# Design review: a minibinder against an Lrp/AsnC family regulator

The target, an Lrp/AsnC family transcriptional regulator from Pseudomonadota (possibly a single domain of it): MKPVPLSPADIQILTHLQSDPRMSMAALAEATHSSQSPCWRRVKRLEESGVISGYSLELDRKALGLGIDAFVYVKISSHREQDAVEFENAVKTVDQVLSCFILSGIEDYLLRVVATDLDSFAMFSRKRLATLPHVREVRSAFVMHTIKDSHQLPLPD

The starting minibinder, 71 residues long: GRKKYNAEQLAALYEAFHVYLRAQSRKIQGNDRVIFPMDQMVDLIDEFLDQYEEADRTGRLAEYVEEIARQ

In silico complex, binder last:
Amino acid sequence: MKPVPLSPADIQILTHLQSDPRMSMAALAEATHSSQSPCWRRVKRLEESGVISGYSLELDRKALGLGIDAFVYVKISSHREQDAVEFENAVKTVDQVLSCFILSGIEDYLLRVVATDLDSFAMFSRKRLATLPHVREVRSAFVMHTIKDSHQLPLPD
Amino acid sequence: GRKKYNAEQLAALYEAFHVYLRAQSRKIQGNDRVIFPMDQMVDLIDEFLDQYEEADRTGRLAEYVEEIARQ
């Protein structure tokens, strides 16, 4: 897939929106030295192209009572495509799993898991993770401290 | 079934848990990587919570934390 070409004006819009996605169109236009109508059209074009893939609310995990953040490594018992797809589809339905990545190396998948507390994580591991289809082995590691966890992408230039 | 803790108590509990896991990793695996197979991690969580809650209930929490920190 070819990268979407971005003008300097596009980069300025993305820079501001990534920092403050709640910016009014008026504020964004002012910050990017444009009037509102062309600014709005440029934002819409970035959305339609898929460069702006969506908007999300940032939430504090701990403030929501999700005190546990863990990485979970999974090996499946069968690497047949159908069996891998069964596992992957099942994982997609598990709300406590924030991410699931296929890895190169000795593990098959890396999951990021949240839970309210240690007891609920233990229960989740035994009742949900271990019962996903085709799971052979599950290993877990807790996030002890987060040094950096940025959702901002570096922009060209 | 487990005791409910306030935010400050939970922070202390999680710090103690991390110390406990490092000690267990050294004892069981000979390293500080603190990554375990699921069944073992579940057992370690249960053992830690039992010990921590017992120490809390008996007024020995500070002593318990010092003990695991020295391992």

The site combined a helical stretch of the target, from Asp119 to Ala130, with a strand running from Val138 to Phe142. Target Leu118 lay just before the helix and Met144 just beyond the strand, while Gly67, Ile68 and Tyr73 contributed from earlier in the chain.

The starting binder met this surface mainly through two helices and the loop between them. Helix 1 faced target Gly67, Ile68, Leu118, Phe142 and Met144. The loop ran along the target strand, and helix 2 lay against the target helix. All structures here were modeled, so every effect on binding is a prediction and none is a measurement.

## Helix 1 and the surface around target Phe142

The first design combined arginine in place of Tyr14 with tyrosine in place of His18, both in helix 1, and was predicted to strengthen binding. Tyr14 had rested on target Gly67 and Ile68 and hydrogen-bonded to the backbone of Thr116. Arginine kept that packing but bonded to the Gly67 backbone instead. The larger ring at position 18 reached target Phe142 as well as Met144, and binder Leu13 settled against target Leu118. Neither swap could be credited alone, and both were carried forward in the running best.

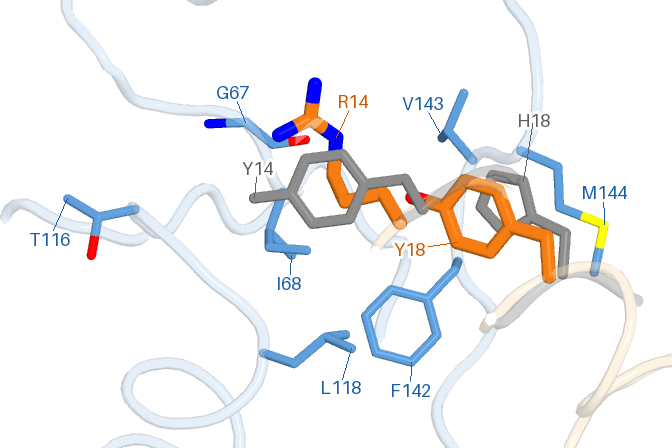
Arginine in place of Tyr14 and tyrosine in place of His18 near target Gly67, Ile68, Phe142 and Met144, with old side chains gray, new ones orange and target residues blue. Only one of the repeated predictions is pictured each time, with dashes for its possible hydrogen bonds; the description keeps to bonds found in a majority of the models.

Leucine in place of Gln29, farther along helix 1, left predicted binding about the same. The glutamine had only grazed target Arg139, and leucine made no lasting contact, so little seemed to depend on this side chain. The running best kept Gln29.

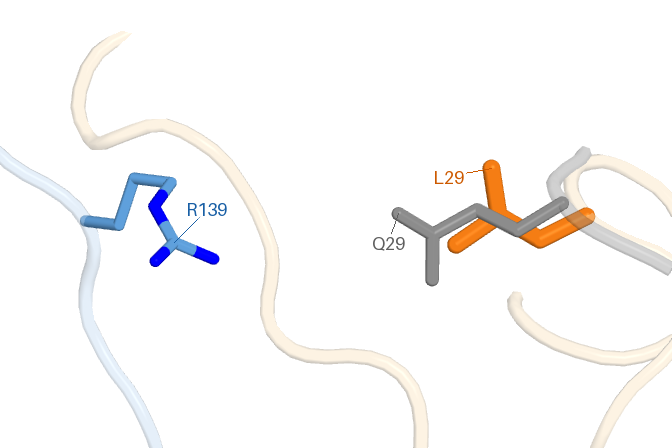
Leucine in place of Gln29, shown with target Arg139.

A design with lysine in place of Arg14 and leucine in place of Met41 was computed to be unfavorable. Lysine preserved the hydrogen bond to target Gly67, but lost the packing on Gly67 and Ile68 and brought its positive charge near target Lys62. On helix 2, leucine still touched target Phe142 but no longer Ser140. Binder Leu13 also came away from target Leu118. Either swap could have been responsible, and neither was kept.

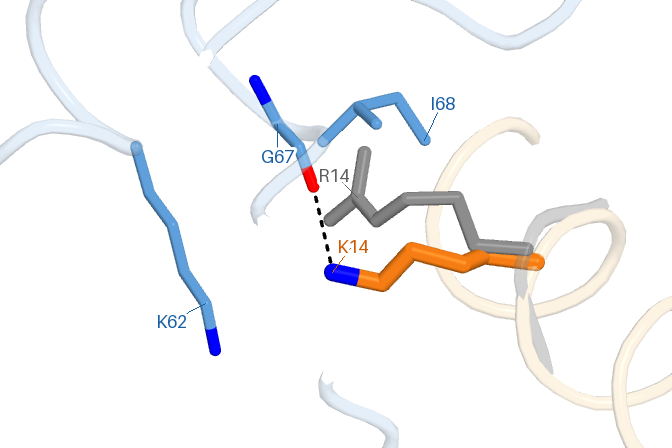
Lysine in place of Arg14, with target Lys62, Gly67 and Ile68.

Glutamine in place of Leu13, in helix 1, was predicted to be advantageous. Leucine had packed against target Leu118, which glutamine hardly reached, while binder Leu21 gained a contact with target Phe142. A small adjustment of the helix may have outweighed the local loss, although the contacts did not establish this. This design became the running best.

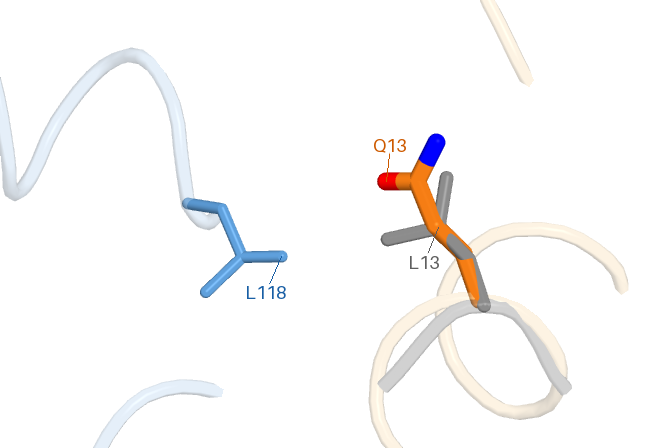
Glutamine in place of Leu13, beside target Leu118.

Phenylalanine in place of Leu21, together with arginine in place of Met41, was predicted to be severely damaging. Leu21 had touched target Phe142 and Met144, and Met41 had touched Ser140 and Phe142. The altered binder could not be placed reliably on the target, leaving no new contacts to interpret. Extra bulk or a buried charge around Phe142 were plausible causes, and both swaps were dropped.

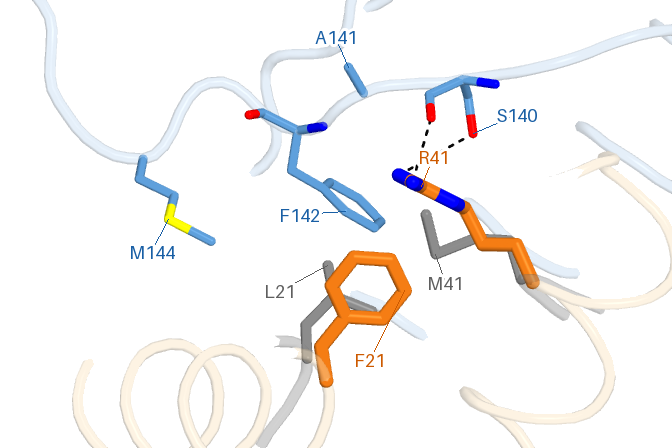
Phenylalanine in place of Leu21 and arginine in place of Met41, with target Ser140, Ala141, Phe142 and Met144.

## Where the loop meets helix 2

Isoleucine in place of Met38, at the start of helix 2, was predicted to be tolerated, with no clear gain. Both residues packed against target Ser125 and Val138 and formed a main-chain hydrogen bond with Val138. The branched isoleucine exchanged target Ala130 for Phe121, while binder Leu21 and Met41 lost touch with target Phe142 and Ser140, respectively. The pocket appeared to accept either hydrophobic shape, and Met38 stayed.

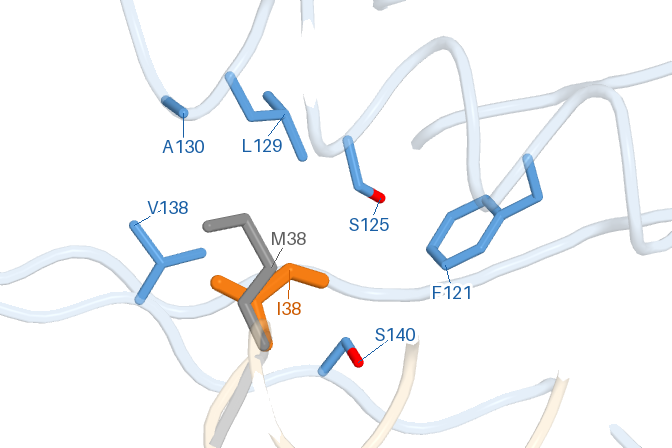
Isoleucine in place of Met38, among target Phe121, Ser125, Ala130 and Val138.

With tyrosine in place of Phe36, in the loop, computed binding was essentially unchanged. This residue held target Ser140 through a hydrogen bond between backbones, which an added ring hydroxyl would not be expected to disturb. Binder Leu21 slipped off target Phe142 and binder Val34 off Met144 without evident cost. The swap was not adopted.

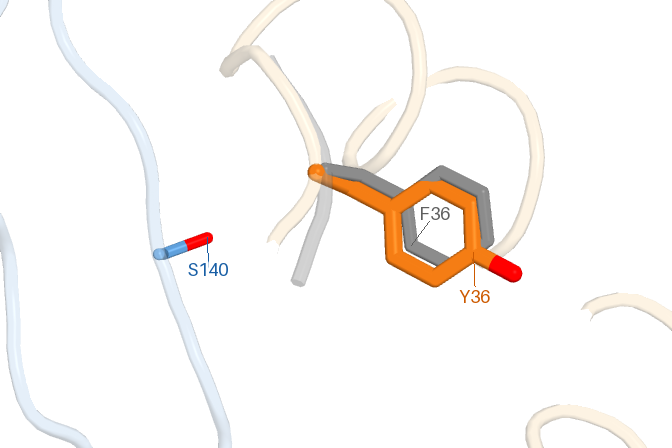
Tyrosine in place of Phe36, next to target Ser140.

Tyrosine in place of the neighboring Pro37 was computed to be neutral. Proline had only brushed target Val138 and Arg139, whereas tyrosine lay against Glu137 and Arg139. Binder Met38 shifted from target Ala130 toward Val72, Phe121 and Ser140, and binder Met41 left Ser140. The added contact brought no net benefit, so the running best retained proline.

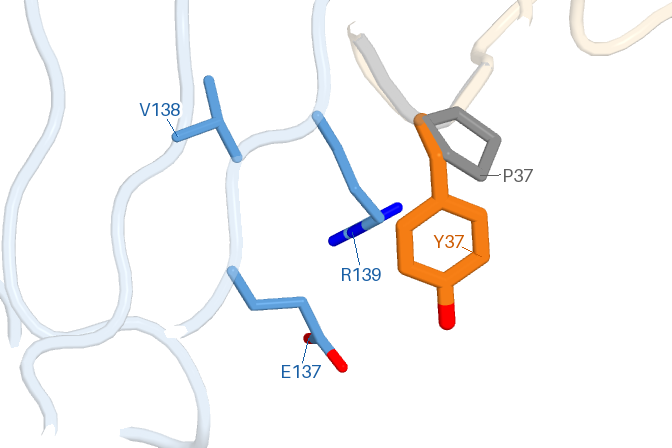
Tyrosine in place of Pro37, with target Glu137, Val138 and Arg139.

## Contacts with the target's strand and helix

Methionine in place of Tyr18, in helix 1, was predicted to weaken binding. Methionine still reached target Phe142 and Met144, although binder Val34 lost its contact with Met144. A rigid tyrosine ring may have fitted this patch better than a flexible chain touching the same residues. Tyr18 remained.

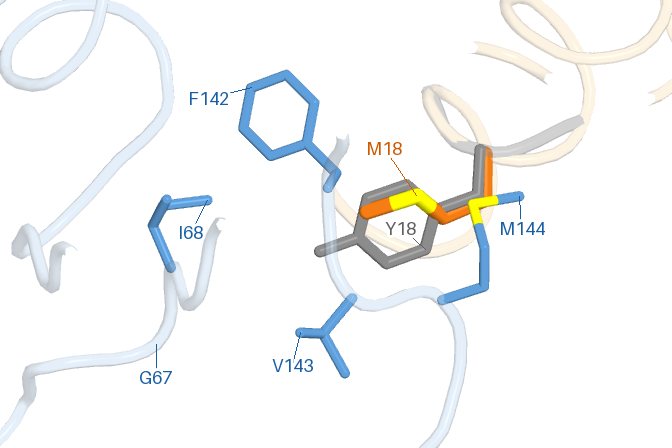
Methionine in place of Tyr18, near target Phe142, Val143 and Met144.

Glutamate in place of Val42 and lysine in place of Leu49, both on helix 2, were together computed to be strongly unfavorable. Glutamate gave up valine's contact with target Ala122 and gained a hydrogen bond to Ser125 and a salt bridge with Arg126. Lysine formed a salt bridge with target Asp119 but lost leucine's packing on Leu118. Binder Met38 also rearranged, and binder Leu21 and Met41 lost some contact with the target strand. The new ion pairs probably failed to repay the loss of nonpolar packing and the cost of stripping water from charged groups. Neither swap was carried forward.

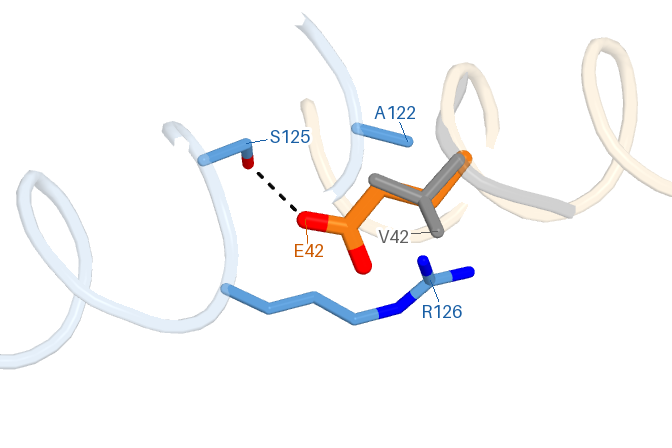
Glutamate in place of Val42, with target Ala122, Ser125 and Arg126.

Isoleucine in place of Arg2, near the binder's N-terminus, was predicted to be damaging. Arginine had lain against target Asp119, while isoleucine found no stable partner. A long, positive side chain presumably suited that acidic spot better, and Arg2 was kept.

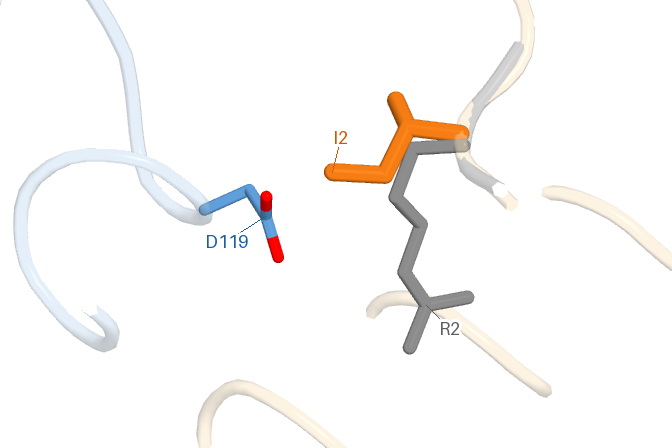
Isoleucine in place of Arg2, shown with target Asp119.

The design with asparagine in place of Ile35, in the loop, was computed to be unfavorable. Isoleucine had spanned target Tyr73, Arg139 and Ala141. Asparagine added hydrogen bonding to Arg139 but let go of Tyr73 and Ala141, and binder Leu21 parted from target Phe142. Nonpolar coverage seemed to be worth more here than the polar bonds, so Ile35 stayed.

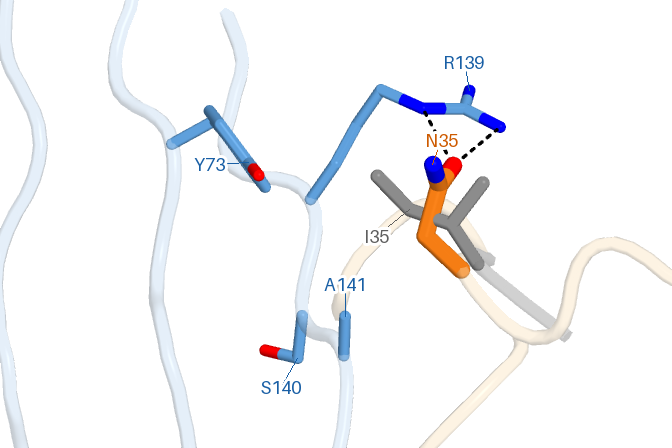
Asparagine in place of Ile35, among target Tyr73, Arg139, Ser140 and Ala141.

## Around target Gly67 and Leu118

Phenylalanine in place of Leu10, in helix 1, was predicted to weaken binding. The ring kept leucine's contact with target Asp117 and extended to Gly67 and Ile68. Binder Tyr18 gained a hydrogen bond to the backbone of target Val143, but binder Arg14 stopped packing against Gly67. The larger residue may have competed with the arginine for room, and it was not retained.

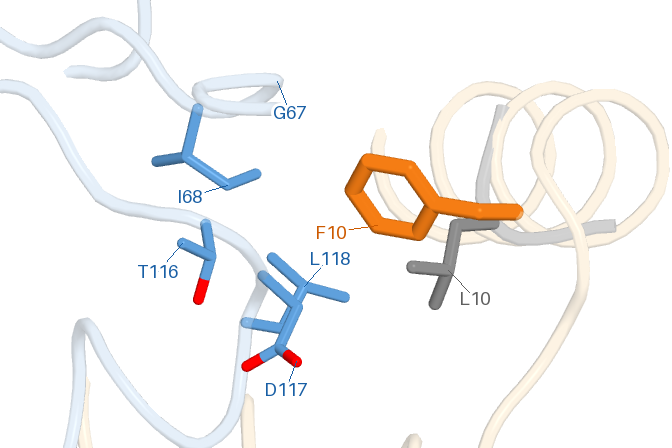
Phenylalanine in place of Leu10, near target Gly67, Ile68 and Asp117.

Arginine in place of Leu49, on helix 2, was predicted to be highly damaging. Like the earlier lysine, it made a salt bridge with target Asp119 and abandoned Leu118. Binder Arg2 also lost its packing on Asp119. Binder Asp46 no longer sat near that like charge, and binder Tyr18 bonded to the backbone of target Val143, but these changes did not compensate. Made alone, this swap suggested that hydrophobic contact mattered more at position 49 than an ion pair. The running best was unchanged.

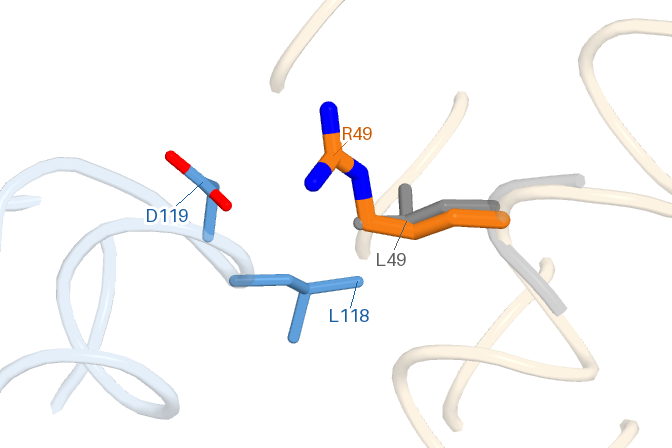
Arginine in place of Leu49, beside target Leu118 and Asp119.

Leucine in place of Arg14, in helix 1, was computed to be unfavorable. It covered target Gly67 and Ile68 and also reached Leu118, but its side chain could not hydrogen-bond to the Gly67 backbone. Binder Leu10 lost contact with target Asp117 as well. Arginine stayed, its likely merit being that it both packed against Gly67 and bonded to it, which tyrosine, lysine and leucine had each done only in part.

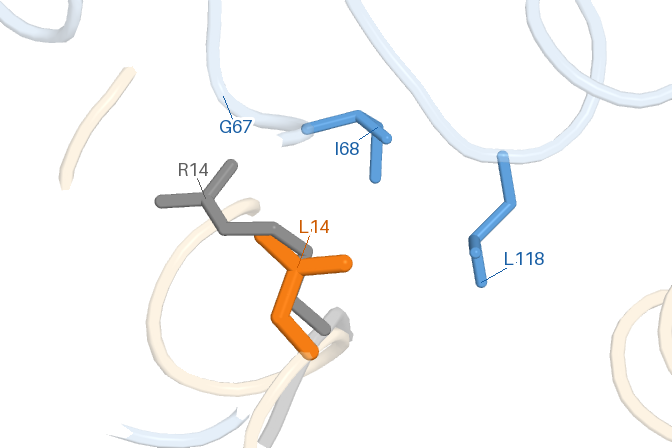
Leucine in place of Arg14, with target Gly67, Ile68 and Leu118.

## Side chains of the loop and helix 2

Arginine in place of Val34, in the loop, was predicted to strengthen binding. Both residues rested on target Met144, and arginine formed no new salt bridge. Binder Ile35 gained contact with target Ser140, while binder Phe36 lost its backbone hydrogen bond to that residue and binder Met41 lost its packing there. These contacts did not readily explain the gain. Arg34 was carried into the running best.

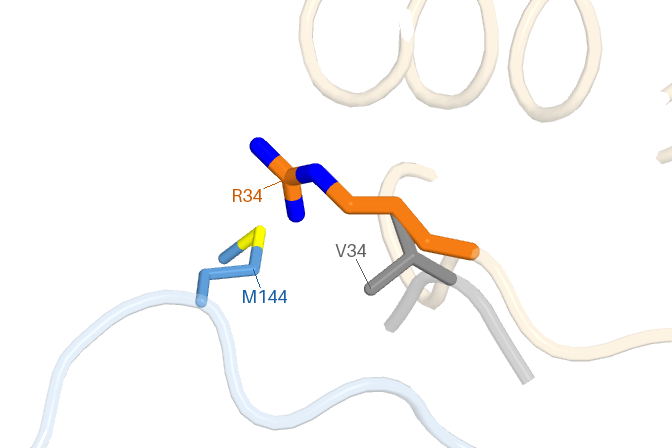
Arginine in place of Val34, next to target Met144.

Lysine in place of the adjacent Ile35 was predicted to weaken binding sharply. Lysine still lay against target Tyr73 and Arg139, exchanging Ser140 for Ala141, and binder Phe36 and Met41 recovered their interactions with Ser140. The penalty may therefore have come from placing a positive charge in a packed position beside Arg139. As with asparagine, a polar replacement fared worse than isoleucine and was set aside.

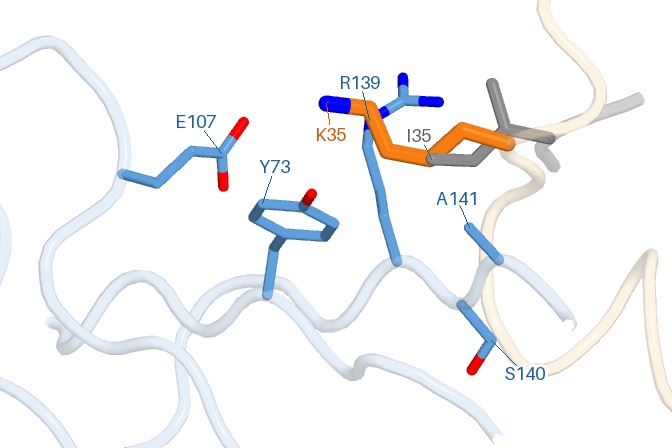
Lysine in place of Ile35, with target Tyr73, Glu107, Arg139, Ser140 and Ala141.

Glutamine in place of Leu49, on helix 2, was computed to be unfavorable. It touched target Asp119 but not Leu118, and binder Arg2 lost its salt bridge with Asp119. The penalty was smaller than arginine's had been, consistent with a cost for losing Leu118 that grew when the replacement was also charged. Leu49 was retained.

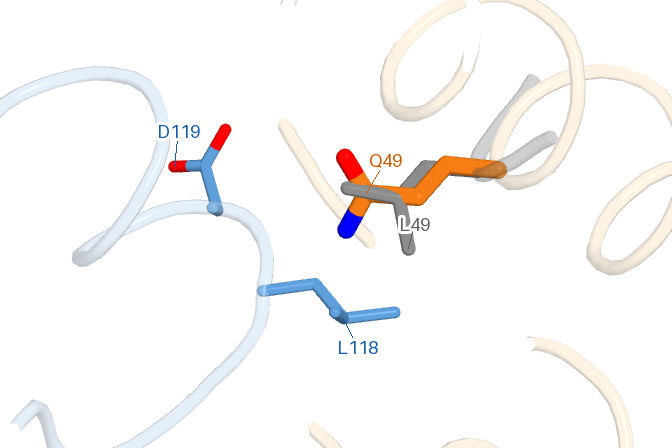
Glutamine in place of Leu49, beside target Leu118 and Asp119.

## The interface as a whole

The best design overall: GRKKYNAEQLAAQREAFYVYLRAQSRKIQGNDRRIFPMDQMVDLIDEFLDQYEEADRTGRLAEYVEEIARQ

It carried glutamine in place of Leu13, arginine in place of Tyr14, tyrosine in place of His18 and arginine in place of Val34. Together these swaps were predicted to strengthen binding greatly over the start, and the interface was modeled with confidence.

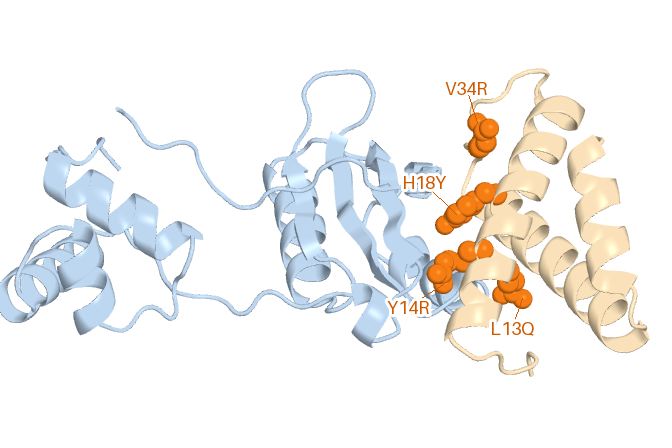
The whole final complex, with the target pale blue, the binder pale orange and the side chains that differ from the start as orange spheres.

The predictions favored a hydrophobic center over target Leu118 and Phe142, supplied by binder Phe17, Leu21, Met41, Ile45, Phe48 and Leu49, with Val42 alongside on target Ala122. Support was clearest for Leu49, since Leu21, Met41 and Val42 were changed only in paired swaps and the others were never varied. Along the target strand, the preferred binder residues were a nonpolar isoleucine at 35, an aromatic tyrosine at 18, and methionine or isoleucine at 38, its backbone paired with target Val138.

Around that center, the predictions favored binder arginines at position 2 by target Asp119, at 14 by Gly67 and at 34 by Met144, along with glutamine at 13. Binder positions 29, 36 and 37 each accepted the one alternative tried. The changes to avoid were polar or charged residues at 35 and 49, a bulky ring at 10, and phenylalanine at 21 combined with arginine at 41. In these models, new hydrogen bonds and salt bridges did not make up for lost hydrophobic packing at binder positions 35 and 49.